Interviewer: The target is a DUF2604 domain-containing protein from Nitrososphaeria, possibly just one domain of it: MSSQSSNQDTRGNTPRFQVIFVIQGREFPVTVNANQAIRGAVQQALHDSGNQGSADGWQLRTEDGHLLDLQQSFESQGITSTVKLFLSKGAGRGG

The starting nanobody is: EVQLVESGGGLVQAGGSLRLSCVASGITISNSGMAWYRQPPGNERDWVATIDSRRTYYADSVKGRFTVSRDNAKNTLYLQMNSLEPEDTATYYCWDFDSQIWGQGTLVTVSS

Folding the sequences together gives this model.
């Protein structure tokens, strides 16, 4: 089809899914689209958990420990369906 | 337009089982992720379980005891609750990701 206004003025029909953020042992689901930037969802989960401020200084990891880039979209990091992700302060200290 | 109707709640002894149902209309559940939440008396609504396509996830407090599933032919979401504990007492709600609609809730009371 031609490039007329068939899908441009609707937010794309991107399926919604949940990222279940684990923060300090508690779970905070955020409903997202795959093309959404990860940082925004992280900020929502931090707010929901009572952690104010920006996502700066926090690290987001998959269950198997893979670090995710908060400046990228979920889909660019291979996240396109519901998943648990782990959010922690990135101080790198053992205790 | 979209309606979610929970049922199956009731009074049950600790260690017992219940199966909750959430019948959906106005959506086709096979195309949408859905979740169960619960609200204990006097507390905020807590996430319980999520089903999305073929993946399921559970809050740690219910993992191994609760199972979420769906029957696409009946357009119904289920929560099988086994080994119930008094801490599971709550009103249980289903939630649809796309419409962001809650059901009316069904009360589960677990006595010791």
């Amino acid at each position: 089809m031609s490039s007329q206004s068939s899908n441009q003025d609707t937010r794309g029909n991107t399926p919604r899914f949940q990222v279940i953020f684990v923060i300090q042992g508690r779970e905070f689901p955020v409903t997202v689209n795959a093309n959404q930037a990860i940082r925004g969802a992280v900020q929502q989960a931090l707010h929901d958990s009572g952690n104010q401020g920006s996502a700066d200084g926090w690290q987001l990891r998959t269950e198997d420990g893979h670090l995710l880039d908060l400046q990228q979209s979920f889909e660019s990091q291979g996240i396109t369906s519901t998943v648990k992700l782990f959010l922690s302060k990135g101080a790198g200290r053992g205790g | 337009e979209v309606q979610l109707v929970e049922s199956g709640g009731g009074l049950v002894q600790a260690g017992g089982s219940l199966r909750l149902s959430c019948v959906a209309s106005g959506i086709t559940i096979s195309n949408s992720g859905m979740a169960w939440y619960r609200q204990p008396p006097g507390n905020e609504r807590d996430w319980v379980a999520t089903i999305d396509s073929r993946r399921t996830y559970y809050a740690d407090s219910v993992k191994g005891r609760f199972t979420v599933s769906r029957d696409n032919a009946k357009n119904t979401l289920y929560l099988q609750m086994n080994s119930l504990e008094p801490e599971d007492t709550a009103t249980y709600y289903c939630w649809d990701f796309d419409s962001q609609i809650w059901g009316q809730g069904t009360l589960v009371t677990v006595s010791s």

Designer: Every structure and every change in binding described here is a prediction, not a measurement.

Interviewer: Numbering the nanobody sequentially, what does F to R at position 97 do?

Designer: It is predicted to impair binding severely. In the parent, this CDR3 phenylalanine lies against target R16, F17 and Q18, whereas the mutant cannot be placed reliably. Arginine probably suffers from bringing a positive charge near R16 and giving up a nonpolar ring.

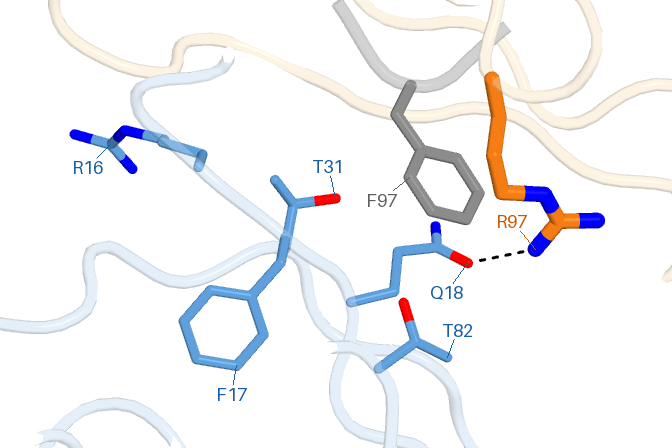
F to R at position 97 near target R16, F17 and Q18, with the old side chain gray, the new one orange and target residues blue. Only one of the repeated predictions is pictured each time, with dashes for its possible hydrogen bonds; the description keeps to bonds found in a majority of the models.

Interviewer: And T to S at position 50?

Designer: We expect a much weaker binder. T50, in CDR2, hydrogen-bonds to target Q18. Serine keeps a hydroxyl, yet the mutant has no dependable pose. Threonine's methyl may fill space or hold the hydroxyl in position.

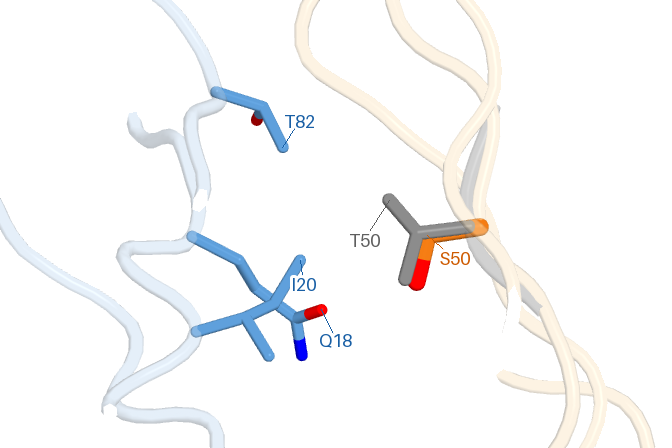
T to S at position 50, overlaid on the parent's pose, with target Q18, I20 and T82.

Interviewer: What about D to N at position 98?

Designer: That is predicted to destabilize the complex greatly. D98, in CDR3, only grazes target R16, and with asparagine the arrangement becomes uncertain. So slight a contact hardly explains this, though the lost negative charge may have attracted the arginine.

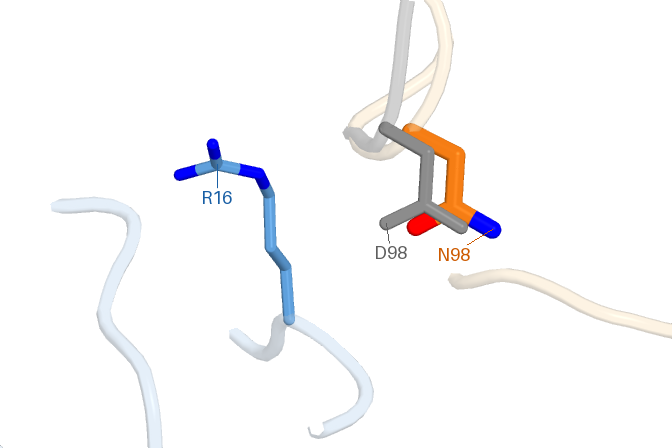
D to N at position 98, overlaid on the parent's pose, with target R16.

Interviewer: How does Q to D at position 100 fare?

Designer: It is inferior by the score. This CDR3 glutamine makes no lasting contact with the target, yet the mutant's placement is unreliable. Any effect is presumably indirect, perhaps through loop shape or charge.

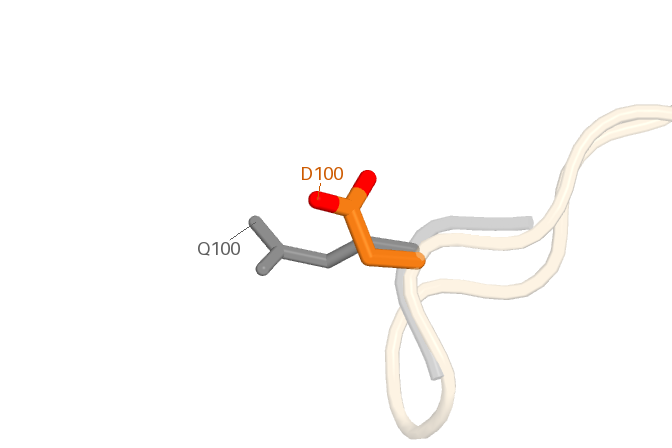
Q to D at position 100, overlaid on the parent's pose, with no target residue near enough to draw.

Interviewer: Take Y to F at position 57.

Designer: This change is predicted to improve binding, and the mutant becomes the parent. The CDR2 tyrosine rests on target I20, T82 and V83 and hydrogen-bonds to the T82 backbone. Phenylalanine loses that bond but retains all three packing partners. On this fairly nonpolar patch, the bond may not repay the cost of stripping water from the hydroxyl.

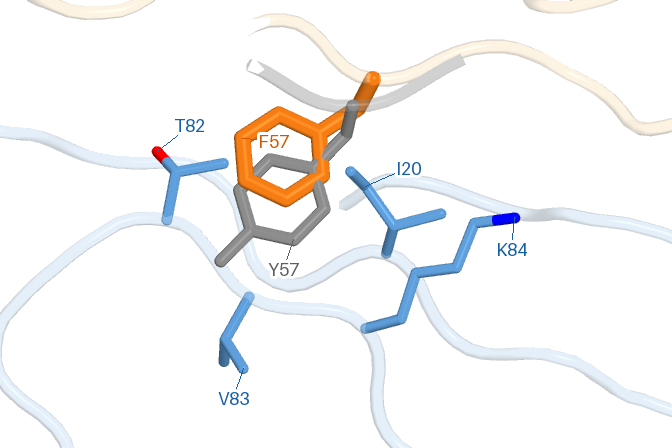
Y to F at position 57, with target I20, T82, V83 and K84.

Interviewer: What happens with F to D at position 97?

Designer: It is predicted to be strongly deleterious. In the current parent, F97 covers target R16, F17, Q18 and T31, while aspartate leaves the pose unresolved. With both charges faring badly, the position appears to need nonpolar contact, even beside R16.

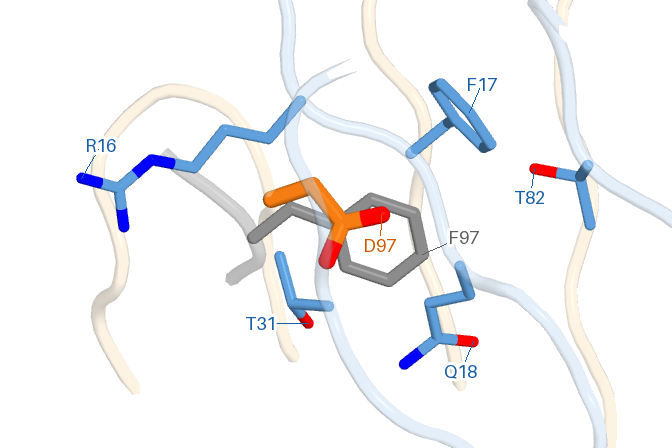
F to D at position 97, with target R16, F17, Q18 and T31.

Interviewer: And F to L at position 97?

Designer: The mutant is expected to be a stronger binder, so L97 joins F57 in the parent. Leucine keeps the contacts with target F17 and T31 and gives up R16 and Q18, while the nanobody's W95 now settles against Q18. A smaller nonpolar side chain may let its neighbors fit better.

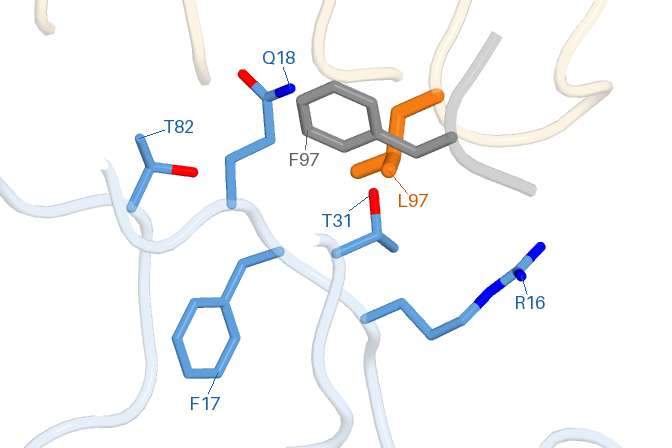
F to L at position 97, with target R16, F17, Q18 and T31.

Interviewer: What of L to Y at position 97?

Designer: A large loss of binding is predicted. Leucine sits against target F17 and T31, but tyrosine yields no trustworthy arrangement. Its rigid ring and added hydroxyl may be hard to accommodate there.

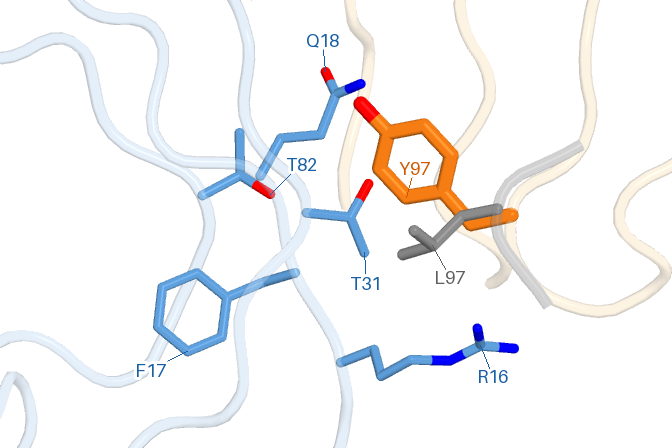
L to Y at position 97, with target R16, F17, Q18 and T31.

Interviewer: How about S to K at position 32?

Designer: It is predicted to destabilize the complex. Neither residue at this CDR1 position touches the target consistently, but CDR3 contacts shift. Nanobody L97 trades target T31 for Q18, D98 gains a hydrogen bond to the target's R16 backbone, and W95 leaves Q18. The new contacts apparently do not make up for the lost ones.

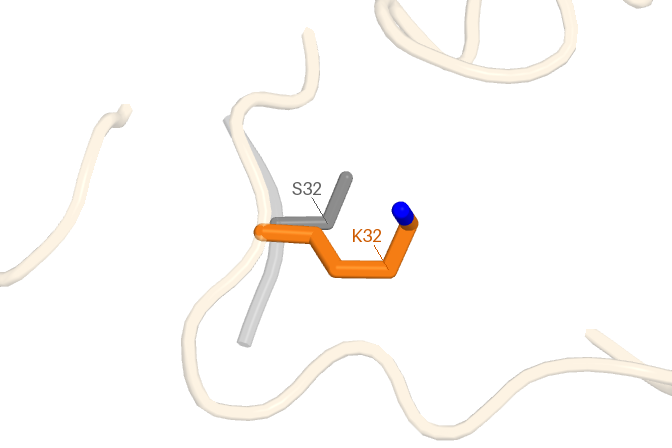
S to K at position 32, with no target residue near enough to draw.

Interviewer: What does F to M at position 57 give?

Designer: It is predicted to be about neutral, and the parent keeps F57. Methionine still touches target T82 but exchanges I20 and V83 for K84. Nanobody T50 gains packing with Q18 and T82, and D52 swaps its packing against T82 for a hydrogen bond to that residue's backbone. These adjustments seem to balance, suggesting the ring is not essential.

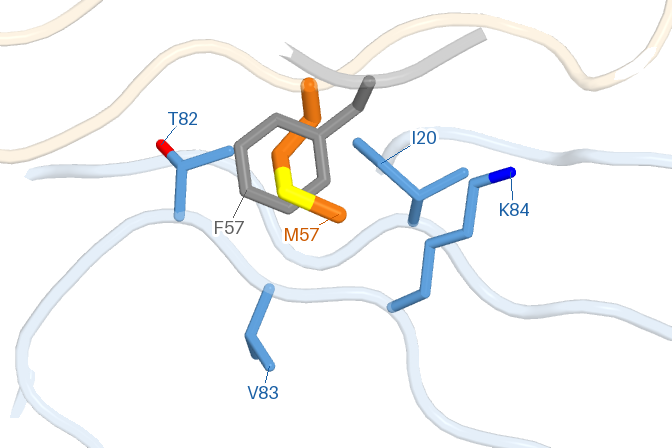
F to M at position 57, with target I20, T82, V83 and K84.

Interviewer: And D to G at position 52?

Designer: That mutant is far inferior by the score. D52, in CDR2, both hydrogen-bonds to target T82 and leans on it. Glycine has no side chain for either role and may loosen the loop, and the modelled pose becomes unreliable.

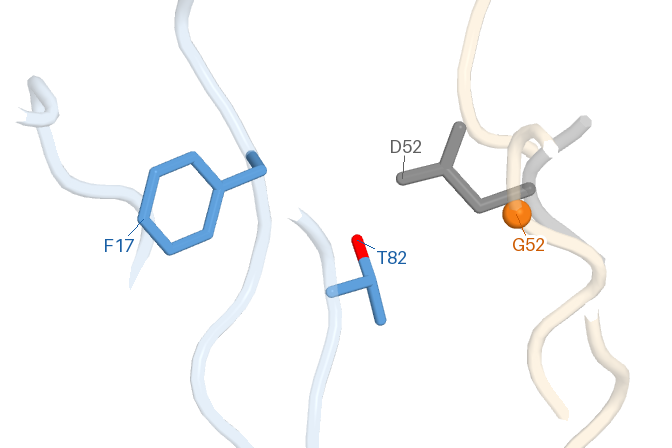
D to G at position 52, overlaid on the parent's pose, with target F17 and T82.

Interviewer: What about G to T at position 33?

Designer: It is predicted to stabilize the complex, and T33 is carried forward. The CDR1 glycine has no persistent target contact, and threonine merely brushes target T82. That explains little, although a branched side chain might stiffen the loop or fill a small gap.

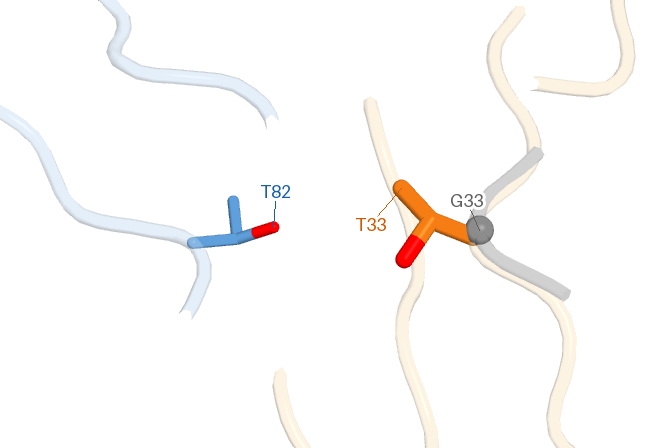
G to T at position 33, with target T82.

Interviewer: How does T to A at position 50 compare?

Designer: We expect a weaker binder. Threonine's hydrogen bond to target Q18 disappears, leaving alanine only a faint contact. Since serine also fares poorly, threonine's shape and hydroxyl probably both matter.

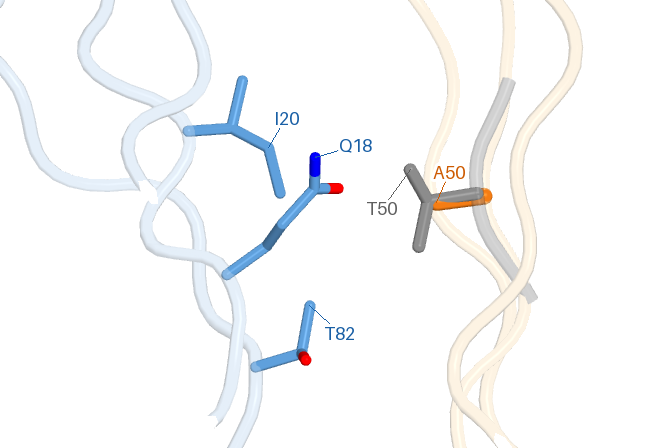
T to A at position 50, with target Q18, I20 and T82.

Interviewer: And L to F at position 97, restoring the original residue?

Designer: This is predicted to impair binding heavily. Leucine now contacts target R16, F17 and T31, and the mutant has no reliable placement, although earlier parents accommodate phenylalanine. Nanobody T33 may leave less room for the ring, but the contacts do not establish that.

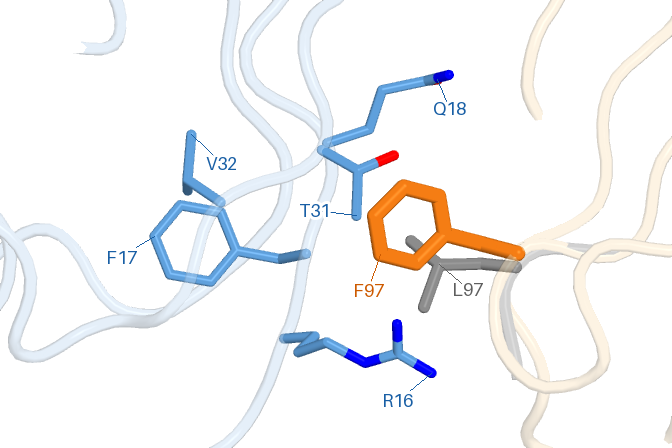
L to F at position 97, overlaid on the parent's pose, with target R16, F17, Q18 and T31.

Interviewer: What comes of D to V at position 52?

Designer: The prediction is strongly deleterious. In this parent, D52 rests against target T82 without the earlier hydrogen bond. Valine could offer packing too, yet its complex is poorly defined. Together with the glycine result, this suggests that aspartate's polarity or its influence on the loop matters.

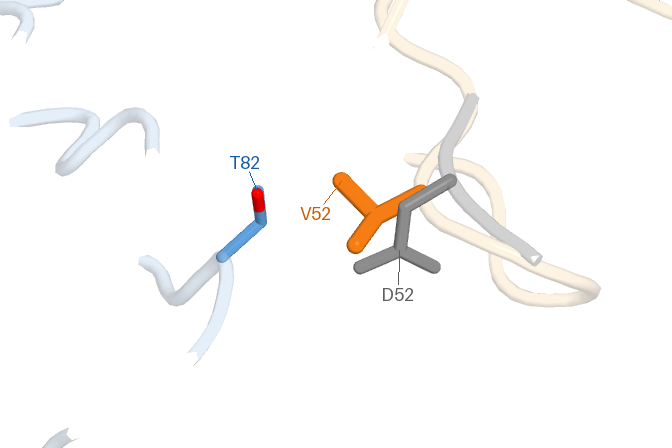
D to V at position 52, overlaid on the parent's pose, with target T82.

Interviewer: And D to S at position 98?

Designer: It is predicted to destabilize the complex substantially. D98 now makes a backbone hydrogen bond with target R16. Serine has the same backbone, but its pose is uncertain. Like asparagine, it removes a negative charge, which may attract R16 or help organize CDR3.

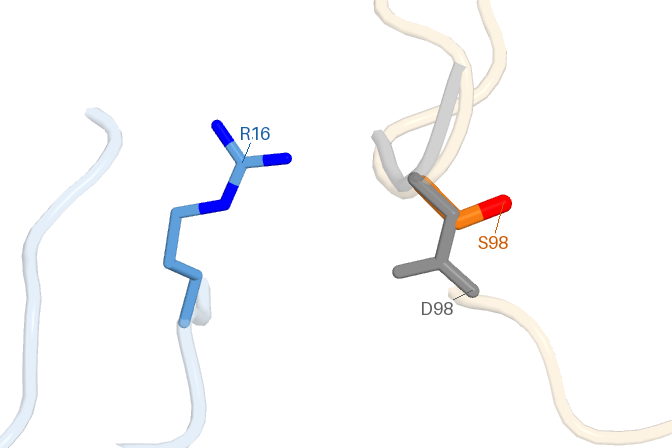
D to S at position 98, overlaid on the parent's pose, with target R16.

Interviewer: Which design comes out best overall?

Designer: The one combining G to T at position 33, Y to F at position 57 and F to L at position 97. It is expected to bind far more strongly than the start, with a confidently modelled interface. Its sequence is: EVQLVESGGGLVQAGGSLRLSCVASGITISNSTMAWYRQPPGNERDWVATIDSRRTFYADSVKGRFTVSRDNAKNTLYLQMNSLEPEDTATYYCWDLDSQIWGQGTLVTVSS

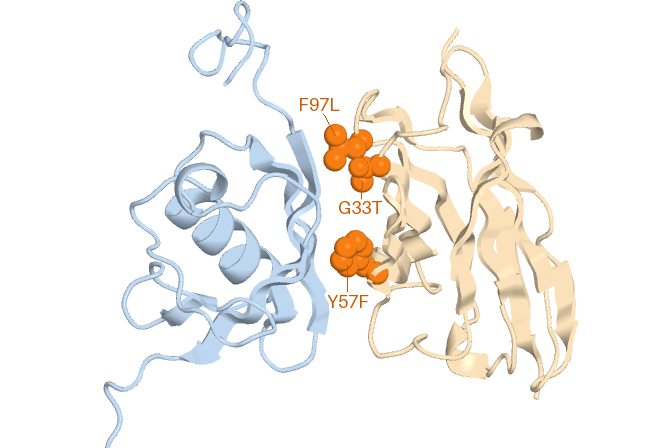
The final complex, with the target pale blue, the nanobody pale orange and the changed side chains as orange spheres.

Interviewer: So what does this target want from a binder?

Designer: The predictions favor nonpolar side chains on two patches: leucine at 97 against target R16, F17 and T31, and phenylalanine at 57 against I20, T82 and V83, with methionine about as good at 57. Between them, target Q18 takes hydrogen bonds from nanobody T50 and Y37 and packing from W95. Aspartates are favored at 52, beside target T82, and at 98, beside R16, and threonine is preferred to glycine at 33.

The framework contributes too, though no mutant tests it. W47 covers target I20, E27, P29 and K84, while Y58 and D60 make backbone hydrogen bonds with K84 and E27, respectively.

The predictions argue against charges or aromatic rings at 97, smaller residues at 50, and the uncharged replacements tried at 52 and 98. They also disfavor lysine at 32 and aspartate at 100, even though neither position is seen in steady contact with the target.